# Substitutions in a minibinder against type III pantothenate kinase

The surface covered by this binder lay along two helices of type III pantothenate kinase from Stutzerimonas urumqiensis, where leucines, alanines and an isoleucine sat among charged side chains. The binder, a 70-residue miniprotein, faced it with its first two helices. All structures and outcomes here were computed, and none was measured in the lab.

Target sequence: MILELDCGNSAIKWRMIDGASLVVHRGRAVDLESLIAQIADLSEAVSRCRLVSVRGLEQTRLIVDGIRALAISPEVVTPAATLRGVVNGYDDYSRLGLDRWLALVAAFNRCRAACLVIDIGTAVTVDYVDASGQHLGGYIAPGLPMLRQLIVQYAASVSLPQREREVLQSNFAPARSTSPAVESGCYLMLRAFLNERLSQADSELAASYQVFVTGGDATIMNGHPDVIIAEDLVLEGLALALP

Starting binder: MSEAMSRKEFAKILIAVIRVVEKIGDEELGREAFDELYRLKKNGASKETAVETFERLFGNSSFLEELRKL

In silico complex, binder last:
């Protein structure tokens, strides 16, 4: 099996694929310890490992060393100016988050057309790729988890239940209590931001473009026309970078 | 001769090492600890040999304290 690791700042997303490229195992770990606990019993079946990390050098080295202790030698993605017909649009290409890079490379390789790539997780990222494969740049914004955490951290009288997703009542009428007001406000801020990024695509990209959405909160884009939900977009890009 | 660590025993040793390495924050000691783990697994080391190795390497009771929690 091939082990694939997407080492994000908040979690490590992993999957194991077989010789037919079918996903046979998948999971999410909050840290290296949890990752090892989930995969150690499966490690003898792993013949190859692909790894991408947006963590700092020290944390990435810790993950690599832990995986090597399981007798698995990970291949680690490095920054690139170009990959699979896509040109990195950052002034310094090594400064683009590798998760954003791999996701937009995967998106362009799926459609071979202009595309908008949105990742809705702990942070929200938006990236624009034109029809020639030129990355035009993008945006980073706080996702729902970060927005909620900021309010709780800096608003002394605000307290939120641990099950924050249940407080939304499927409408956007002005809330008459604090928890729904926070939840709806954060949701509406993010939705308004994303709607504007979609409108911007009409002027930044060609007459037709594809919209790819990934991340744990991708359902925020429900009701938007012609979006493609791509659950493992970063890992798909990882396989393109390390065939 | 003691028997080689089981997969479950090795996973517990590895997790305990990760916890100590993260607490210490010494990059070179951490790398040495993971190299020892790989060598111990490759050589079929016993649990007892592994515990002695990491007690010596870390020079305190931190490793045993973390292992006990597992």
């Amino acid at each position: 099996m091939i082990l694939e690791l997407d080492c994000g700042n908040s979690a490590i997303k992993w999957r194991m694929i077989d010789g037919a490229s079918l996903v046979v195992h998948r999971g999410r770990a909050v840290d290296l310890e949890s990752l090892i606990a989930q995969i150690a019993d499966l490690s003898e079946a792993v013949s190859r490992c692909r790894l991408v990390s947006v963590r700092g050098l020290e944390q990435t080295r810790l993950i690599v060393d832990g995986i090597r202790a399981l007798a698995i030698s990970p291949e680690v993605v490095t920054p690139a100016a170009t990959l699979r017909g896509v040109v990195n649009g950052y002034d310094d290409y090594s400064r683009l988050g590798l998760d954003r890079w791999l996701a937009l490379v995967a998106a362009f390789n799926r459609c071979r057309a202009a595309c908008l790539v949105i990742d809705i997780g702990t942070a929200v990222t938006v990236d624009y790729v034109d029809a020639s494969g030129q990355h035009l740049g993008g945006y980073i914004a706080p996702g729902l988890p970060m927005l909620r955490q900021l309010i709780v951290q800096y608003a002394a009288s605000v307290s939120l239940p641990q099950r924050e997703r249940e407080v939304l009542q499927s409408n956007f009428a002005p809330a008459r209590s604090t928890s729904p007001a926070v939840e709806s406000g954060c949701y509406l801020m993010l939705r308004a931001f994303l709607n504007e990024r979609l409108s911007q695509a009409d002027s930044e990209l060609a007459a037709s473009y594809q919209v790819f959405v990934t991340g744990g909160d991708a359902t925020i884009m429900n009701g938007h026309p012609d979006v493609i939900i791509a659950e493992d977009l970063v890992l798909e890009g990882l396989a393109l970078a390390l065939p | 001769m003691s028997e080689a660590m089981s997969r479950k025993e090795f996973a517990k040793i590895l997790i305990a090492v990760i916890r100590v390495v993260e607490k210490i924050g010494d990059e070179e000691l951490g790398r040495e600890a993971f190299d020892e783990l790989y060598r111990l697994k490759k050589n079929g080391a016993s649990k007892e040999t592994a515990v002695e190795t990491f007690e010596r390497l870390f020079g305190n009771s931190s490793f045993l304290e973390e292992l006990r929690k597992l």

Each candidate was built on the best design so far, called the current lead, and compared with it. Substituted positions always belong to the binder.

## Alanine in place of Gly59, aspartate in place of Ser62

With this pair, predicted affinity for the target was maintained. Position 59 lay in a loop and position 62 in the fourth helix, and neither made lasting contact with the target before or after. The starting design remained the current lead.

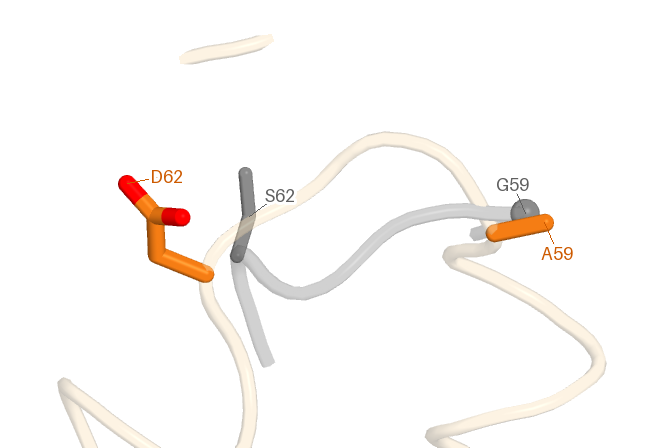
Alanine in place of Gly59 and aspartate in place of Ser62, with old side chains gray, new ones orange, and no target residue (blue in these close-ups) near enough to draw. The close-ups each come from a single predicted structure, whose polar contacts are dashed; some don't hold up in repeat predictions, and the text doesn't count them.

## Leucine in place of Phe10, phenylalanine in place of Ile18, lysine in place of Glu27

This candidate was predicted to perform far worse than the current lead. In the first helix, Phe10 had rested on the target's Ala69 and Leu70, and Ile18 on its Leu32. In the second, Glu27 had formed a salt bridge with the target's Arg61. Reshaped hydrophobic contacts or the reversed charge could have hurt, but the candidate had no reliable pose from which to judge.

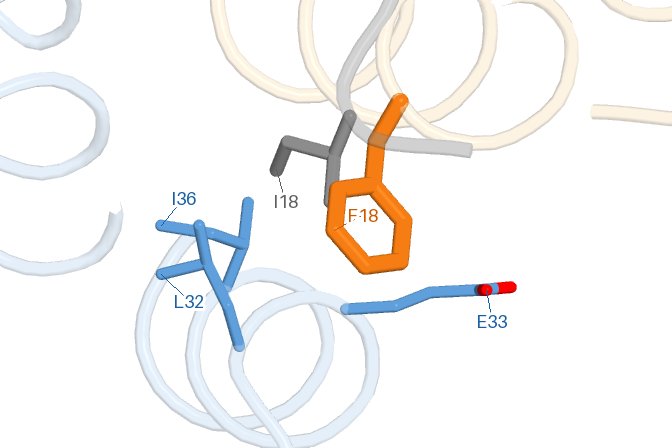
Phenylalanine in place of Ile18, beside the target's Leu32, Glu33 and Ile36.

## Aspartate in place of Glu22, tyrosine in place of Phe34, alanine in place of Lys41

Predicted binding went sharply downward. Glu22 had lain against the target's Leu62, Phe34 had covered its Leu62, Asp65 and Gly66, and Lys41 had only grazed its Ala69 and Leu70. Burying a tyrosine hydroxyl can be costly, but with three substitutions and no trustworthy placement of the binder, the cause stayed open.

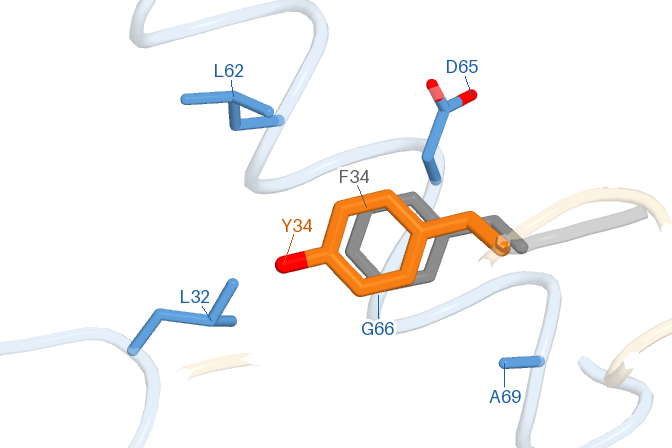
Tyrosine in place of Phe34, with the target's Leu32, Leu62, Asp65, Gly66 and Ala69.

## Glycine in place of Ser62

The substitution made for an essentially unchanged binder in the predictions. Neither residue engaged the target from this spot in the fourth helix, which probably explains the tolerance. Ser62 stayed.

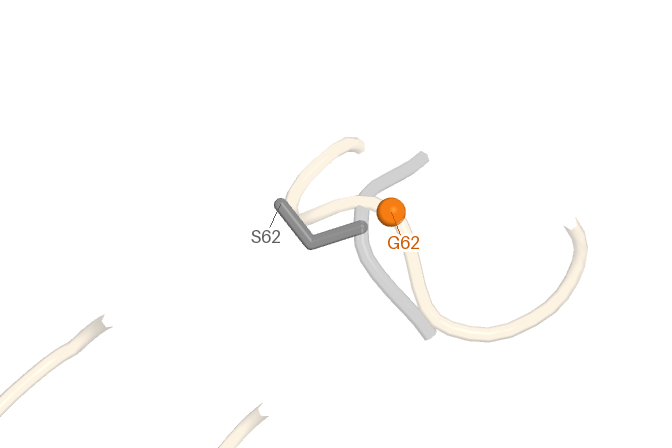
Glycine in place of Ser62, with no target residue close enough to show.

## Alanine in place of Arg7

The computed consequence for complex formation was no real difference. Arg7, early in the first helix, had hydrogen-bonded to the backbone of the target's Asp41 and leaned on Asp41 and Glu44. Alanine merely brushed the target's Ala40 and Asp41, and the binder's Glu22 came near the like-charged target Glu33. The arginine's contacts apparently contributed little, though the current lead kept it.

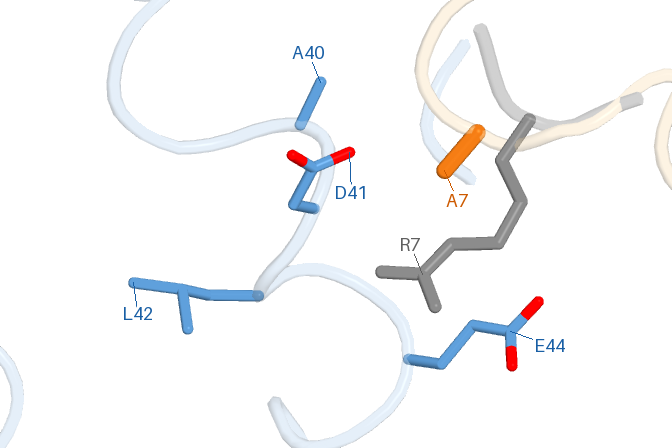
Alanine in place of Arg7, near the target's Ala40, Asp41 and Glu44.

## Glutamate in place of Thr49

With glutamate here, the complex was expected to form about as readily as before. This third-helix position had no persistent target contact with either side chain, and the substitution was not carried forward.

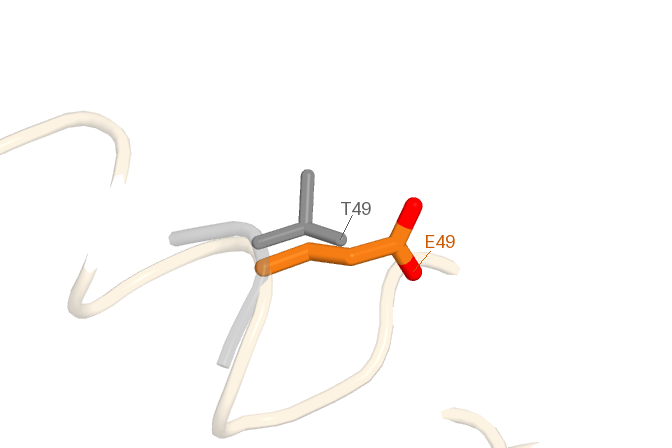
Glutamate in place of Thr49, with no target residue within drawing range.

## Lysine in place of Ala11, glycine in place of Asn60

Predicted affinity improved, and this candidate became the current lead. Ala11, in the first helix, had scarcely reached the target's Ala40. Lysine lay across the target's Ala37 and Ala40, hydrogen-bonded to the Ala37 backbone and formed a salt bridge with Asp41. The binder's Ile18 also picked up the target's Glu33 and Ile36, while its Ile15 lost Ile36.

Lysine's long hydrocarbon stem and charged tip suit a patch of alanines bordered by an acid. Loop position 60 stayed clear of the target, so lysine was the likelier contributor, although neither substitution was tried alone.

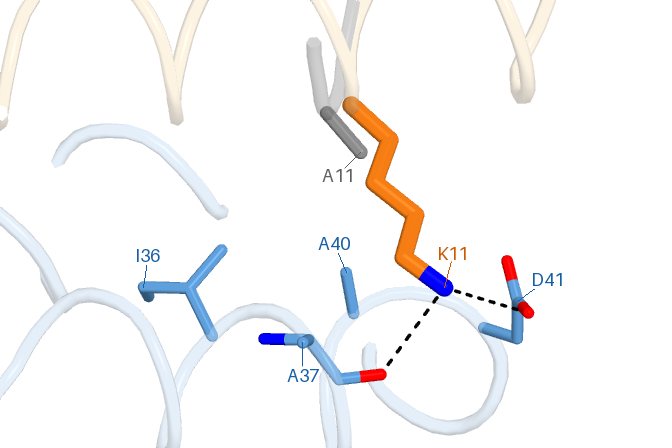
Lysine in place of Ala11, with the target's Ile36, Ala37, Ala40 and Asp41.

## Proline in place of Glu27

This candidate performed on par with the current lead in the modelling and was not adopted. Glu27 had bridged to the target's Arg61 but also pressed against its like-charged Glu58. Proline, often comfortable near the start of a helix, kept the Glu58 contact without any charge. Losing an attraction and a repulsion together may have evened out.

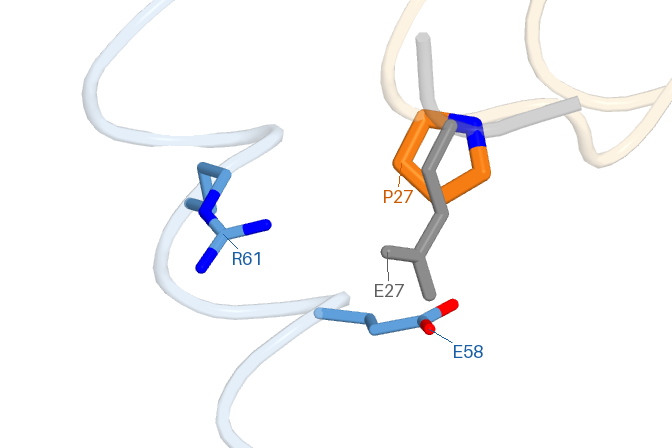
Proline in place of Glu27, beside the target's Glu58 and Arg61.

## Threonine in place of Glu22, proline in place of Glu27, lysine in place of Arg31

Predicted binding moved upward, and all three substitutions entered the current lead. Thr22 had only slight contact with the target's Leu62, where glutamate had rested. Pro27 sat against the target's Glu58 and Arg61, and the binder's Glu28 took over the salt bridge to Arg61. Arg31 had been close to that same positive residue, whereas Lys31 lay against the target's Asp65.

A better arrangement of charges around the target's Arg61 was a plausible reason. Proline alone had been neutral, so the gain seemed to need at least one of its companions.

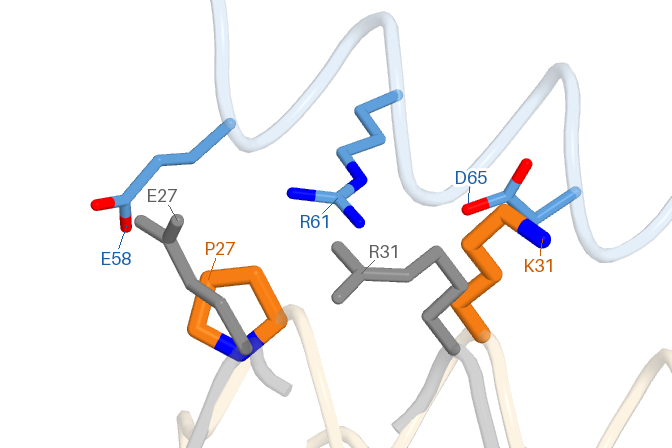
Proline in place of Glu27 and lysine in place of Arg31, with the target's Glu58, Arg61 and Asp65.

## Histidine in place of Arg19

Histidine made for a much worse predicted binder. From the first helix, Arg19 had lain against the target's Glu33 and formed a salt bridge with it. Histidine still touched Glu33 and hydrogen-bonded to it, but the bridge was gone. A shorter, mostly neutral side chain apparently could not stand in for the charge pair, and Arg19 stayed.

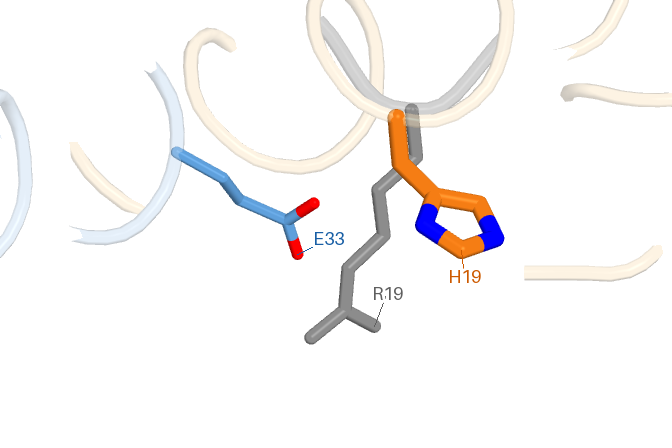
Histidine in place of Arg19, next to the target's Glu33.

## Alanine in place of Gly30

The modelled consequence for complex formation was a gain, and this became the current lead. Gly30, in the second helix, had made no consistent target contact, and the added methyl just reached the target's Leu62. So light a touch hardly explained the result. Alanine favors helices more than glycine does, so it may also have steadied this part of the binder.

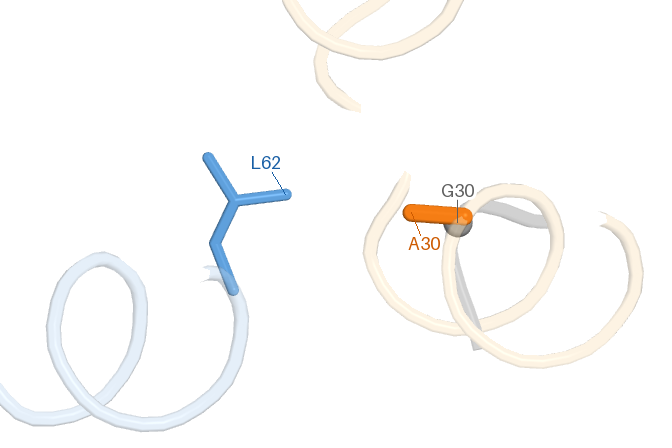
Alanine in place of Gly30, near the target's Leu62.

## Leucine in place of Ile18, valine in place of Ala30

With this pair, the complex was expected to form far less readily. Leu18 kept the target's Leu32 and Glu33 but traded Ile36 for Leu62, while Val30 skimmed the target's Leu62 and Asp65. The binder's Leu14, Ile15 and Pro27 lost their contacts with the target's Ala69, Ala37 and Glu58, respectively. Such scattered losses suggested that altered side-chain shapes had shifted the fit of both helices, though neither substitution could be singled out.

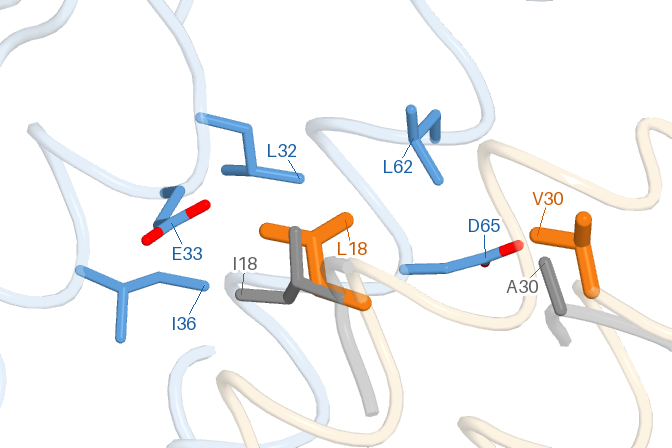
Leucine in place of Ile18 and valine in place of Ala30, with the target's Leu32, Glu33, Ile36, Leu62 and Asp65.

## Phenylalanine in place of Arg19

Predicted affinity worsened greatly. The ring still lay on the target's Glu33 but could form no salt bridge. The binder's Ile15 also moved from the target's Glu33 to Ile36, and its Pro27 lost the target's Arg61. As with histidine, touching Glu33 was not enough, which pointed to a need for positive charge here.

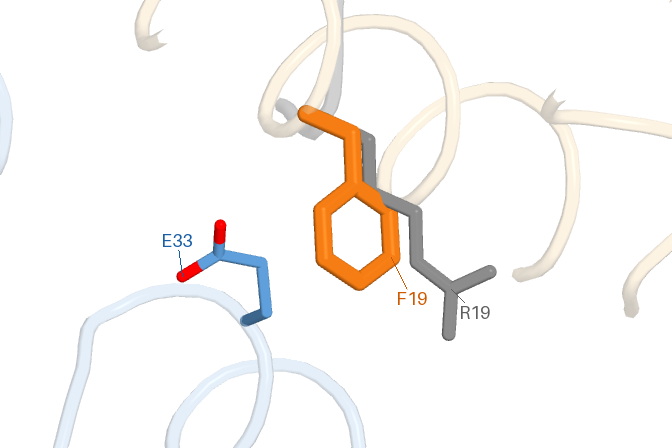
Phenylalanine in place of Arg19, against the target's Glu33.

## Serine in place of Lys11, arginine in place of Pro27, arginine in place of Phe34

This candidate fell far below the current lead in the predictions, and its pose was uncertain. Serine lacked the length and charge that had linked Lys11 to the target's Asp41. Position 27 became positive where proline had touched the target's Arg61. Position 34 gained a charge where phenylalanine had covered the target's Leu62, Asp65, Gly66 and Ala69. Any of these could have contributed.

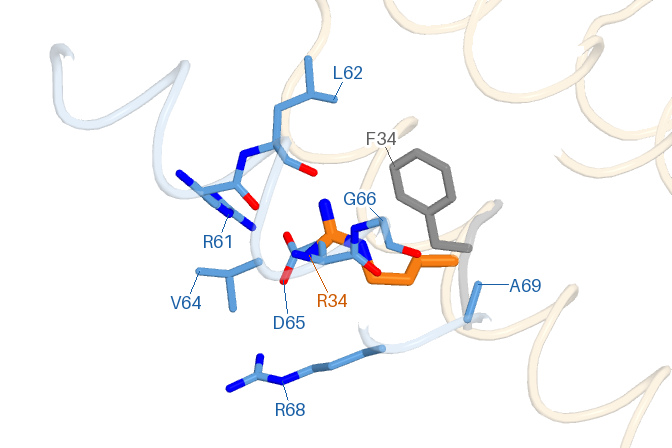
Arginine in place of Phe34, with the candidate laid onto the earlier design's pose, near the target's Leu62, Asp65, Gly66 and Ala69.

## Alanine in place of Arg7, threonine in place of Ala30, lysine in place of Phe34

Computed binding headed steeply downward, and no dependable pose emerged. Arg7 by then only skirted the target's Asp41 and Glu44, and alanine had been tolerated there earlier. Suspicion therefore fell on the branched threonine, where Ala30 had just met the target's Leu62, and on the lysine, which removed the ring from a largely nonpolar patch.

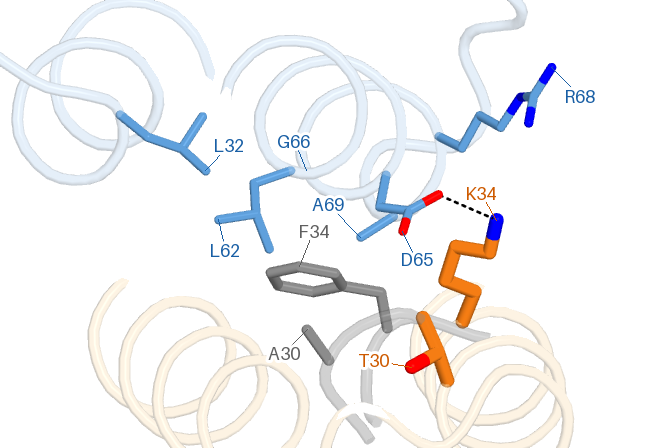
Lysine in place of Phe34 and threonine in place of Ala30, with the target's Leu32, Leu62, Asp65, Gly66 and Ala69.

## Leucine in place of Phe10, tyrosine in place of Phe34, arginine in place of Tyr38

These substitutions made for a far poorer predicted binder. Leu10 kept the contact with the target's Leu70. Tyr34 retained the target's Asp65 and Gly66 but exchanged Leu62 and Ala69 for Leu32. In the second helix, Tyr38 had covered the target's Ala69 and Ala71, whereas arginine lay against its positive Arg68.

The binder's Pro27 and Lys31 also lost the target's Arg61 and Asp65, and its Asp35 approached the like-charged Asp65. Arg7 settled back onto the target's Asp41 and Glu44. Poorer seating of the second helix seemed likely, though the three effects could not be separated.

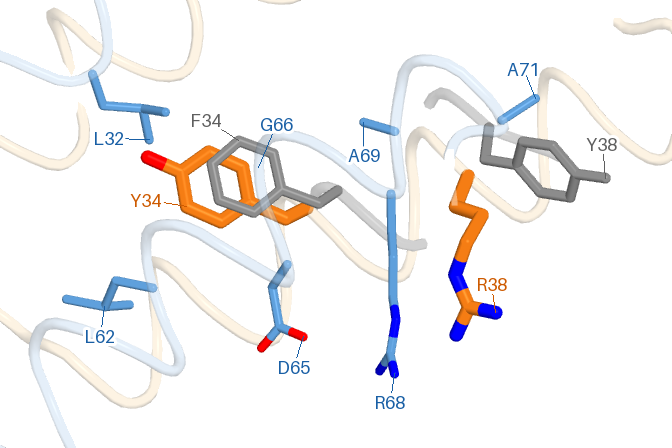
Tyrosine in place of Phe34 and arginine in place of Tyr38, with the target's Leu32, Leu62, Asp65, Arg68, Ala69 and Ala71.

## The best design and what this target wants

The overall best was the candidate that introduced Ala30, and it also carried Lys11, Thr22, Pro27, Lys31 and Gly60. Its predicted binding was far better than the starting design's, with a confidently modelled interface.

Final binder: MSEAMSRKEFKKILIAVIRVVTKIGDPELAKEAFDELYRLKKNGASKETAVETFERLFGGSSFLEELRKL

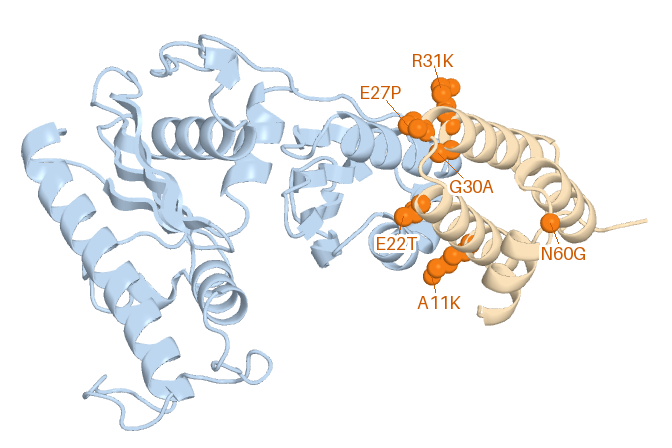
The whole final complex, with the target pale blue, the binder pale orange and side chains that differ from the start as orange spheres.

The predictions favored a hydrophobic center, with the binder's Phe10, Leu14, Ile15, Ile18, Phe34 and Tyr38 covering the target's Leu32, Ile36, Ala37, Leu62, Gly66 and Ala69 through Ala71. Around it, they favored long positive side chains facing the target's acids: Arg19 at Glu33, most clearly, and Lys11 at Asp41. Along the second helix they favored a small alanine at 30 and the combination of Pro27, Glu28 and Lys31 facing the target's Glu58, Arg61 and Asp65. Positions 7, 49, 59 and 62 tolerated the substitutions tried.

The clearest thing to avoid was giving up the charge at position 19. Every candidate that replaced Phe10, Ile18 or Phe34, or put a branched residue at 30, also had much weaker predicted binding, although each carried other substitutions too.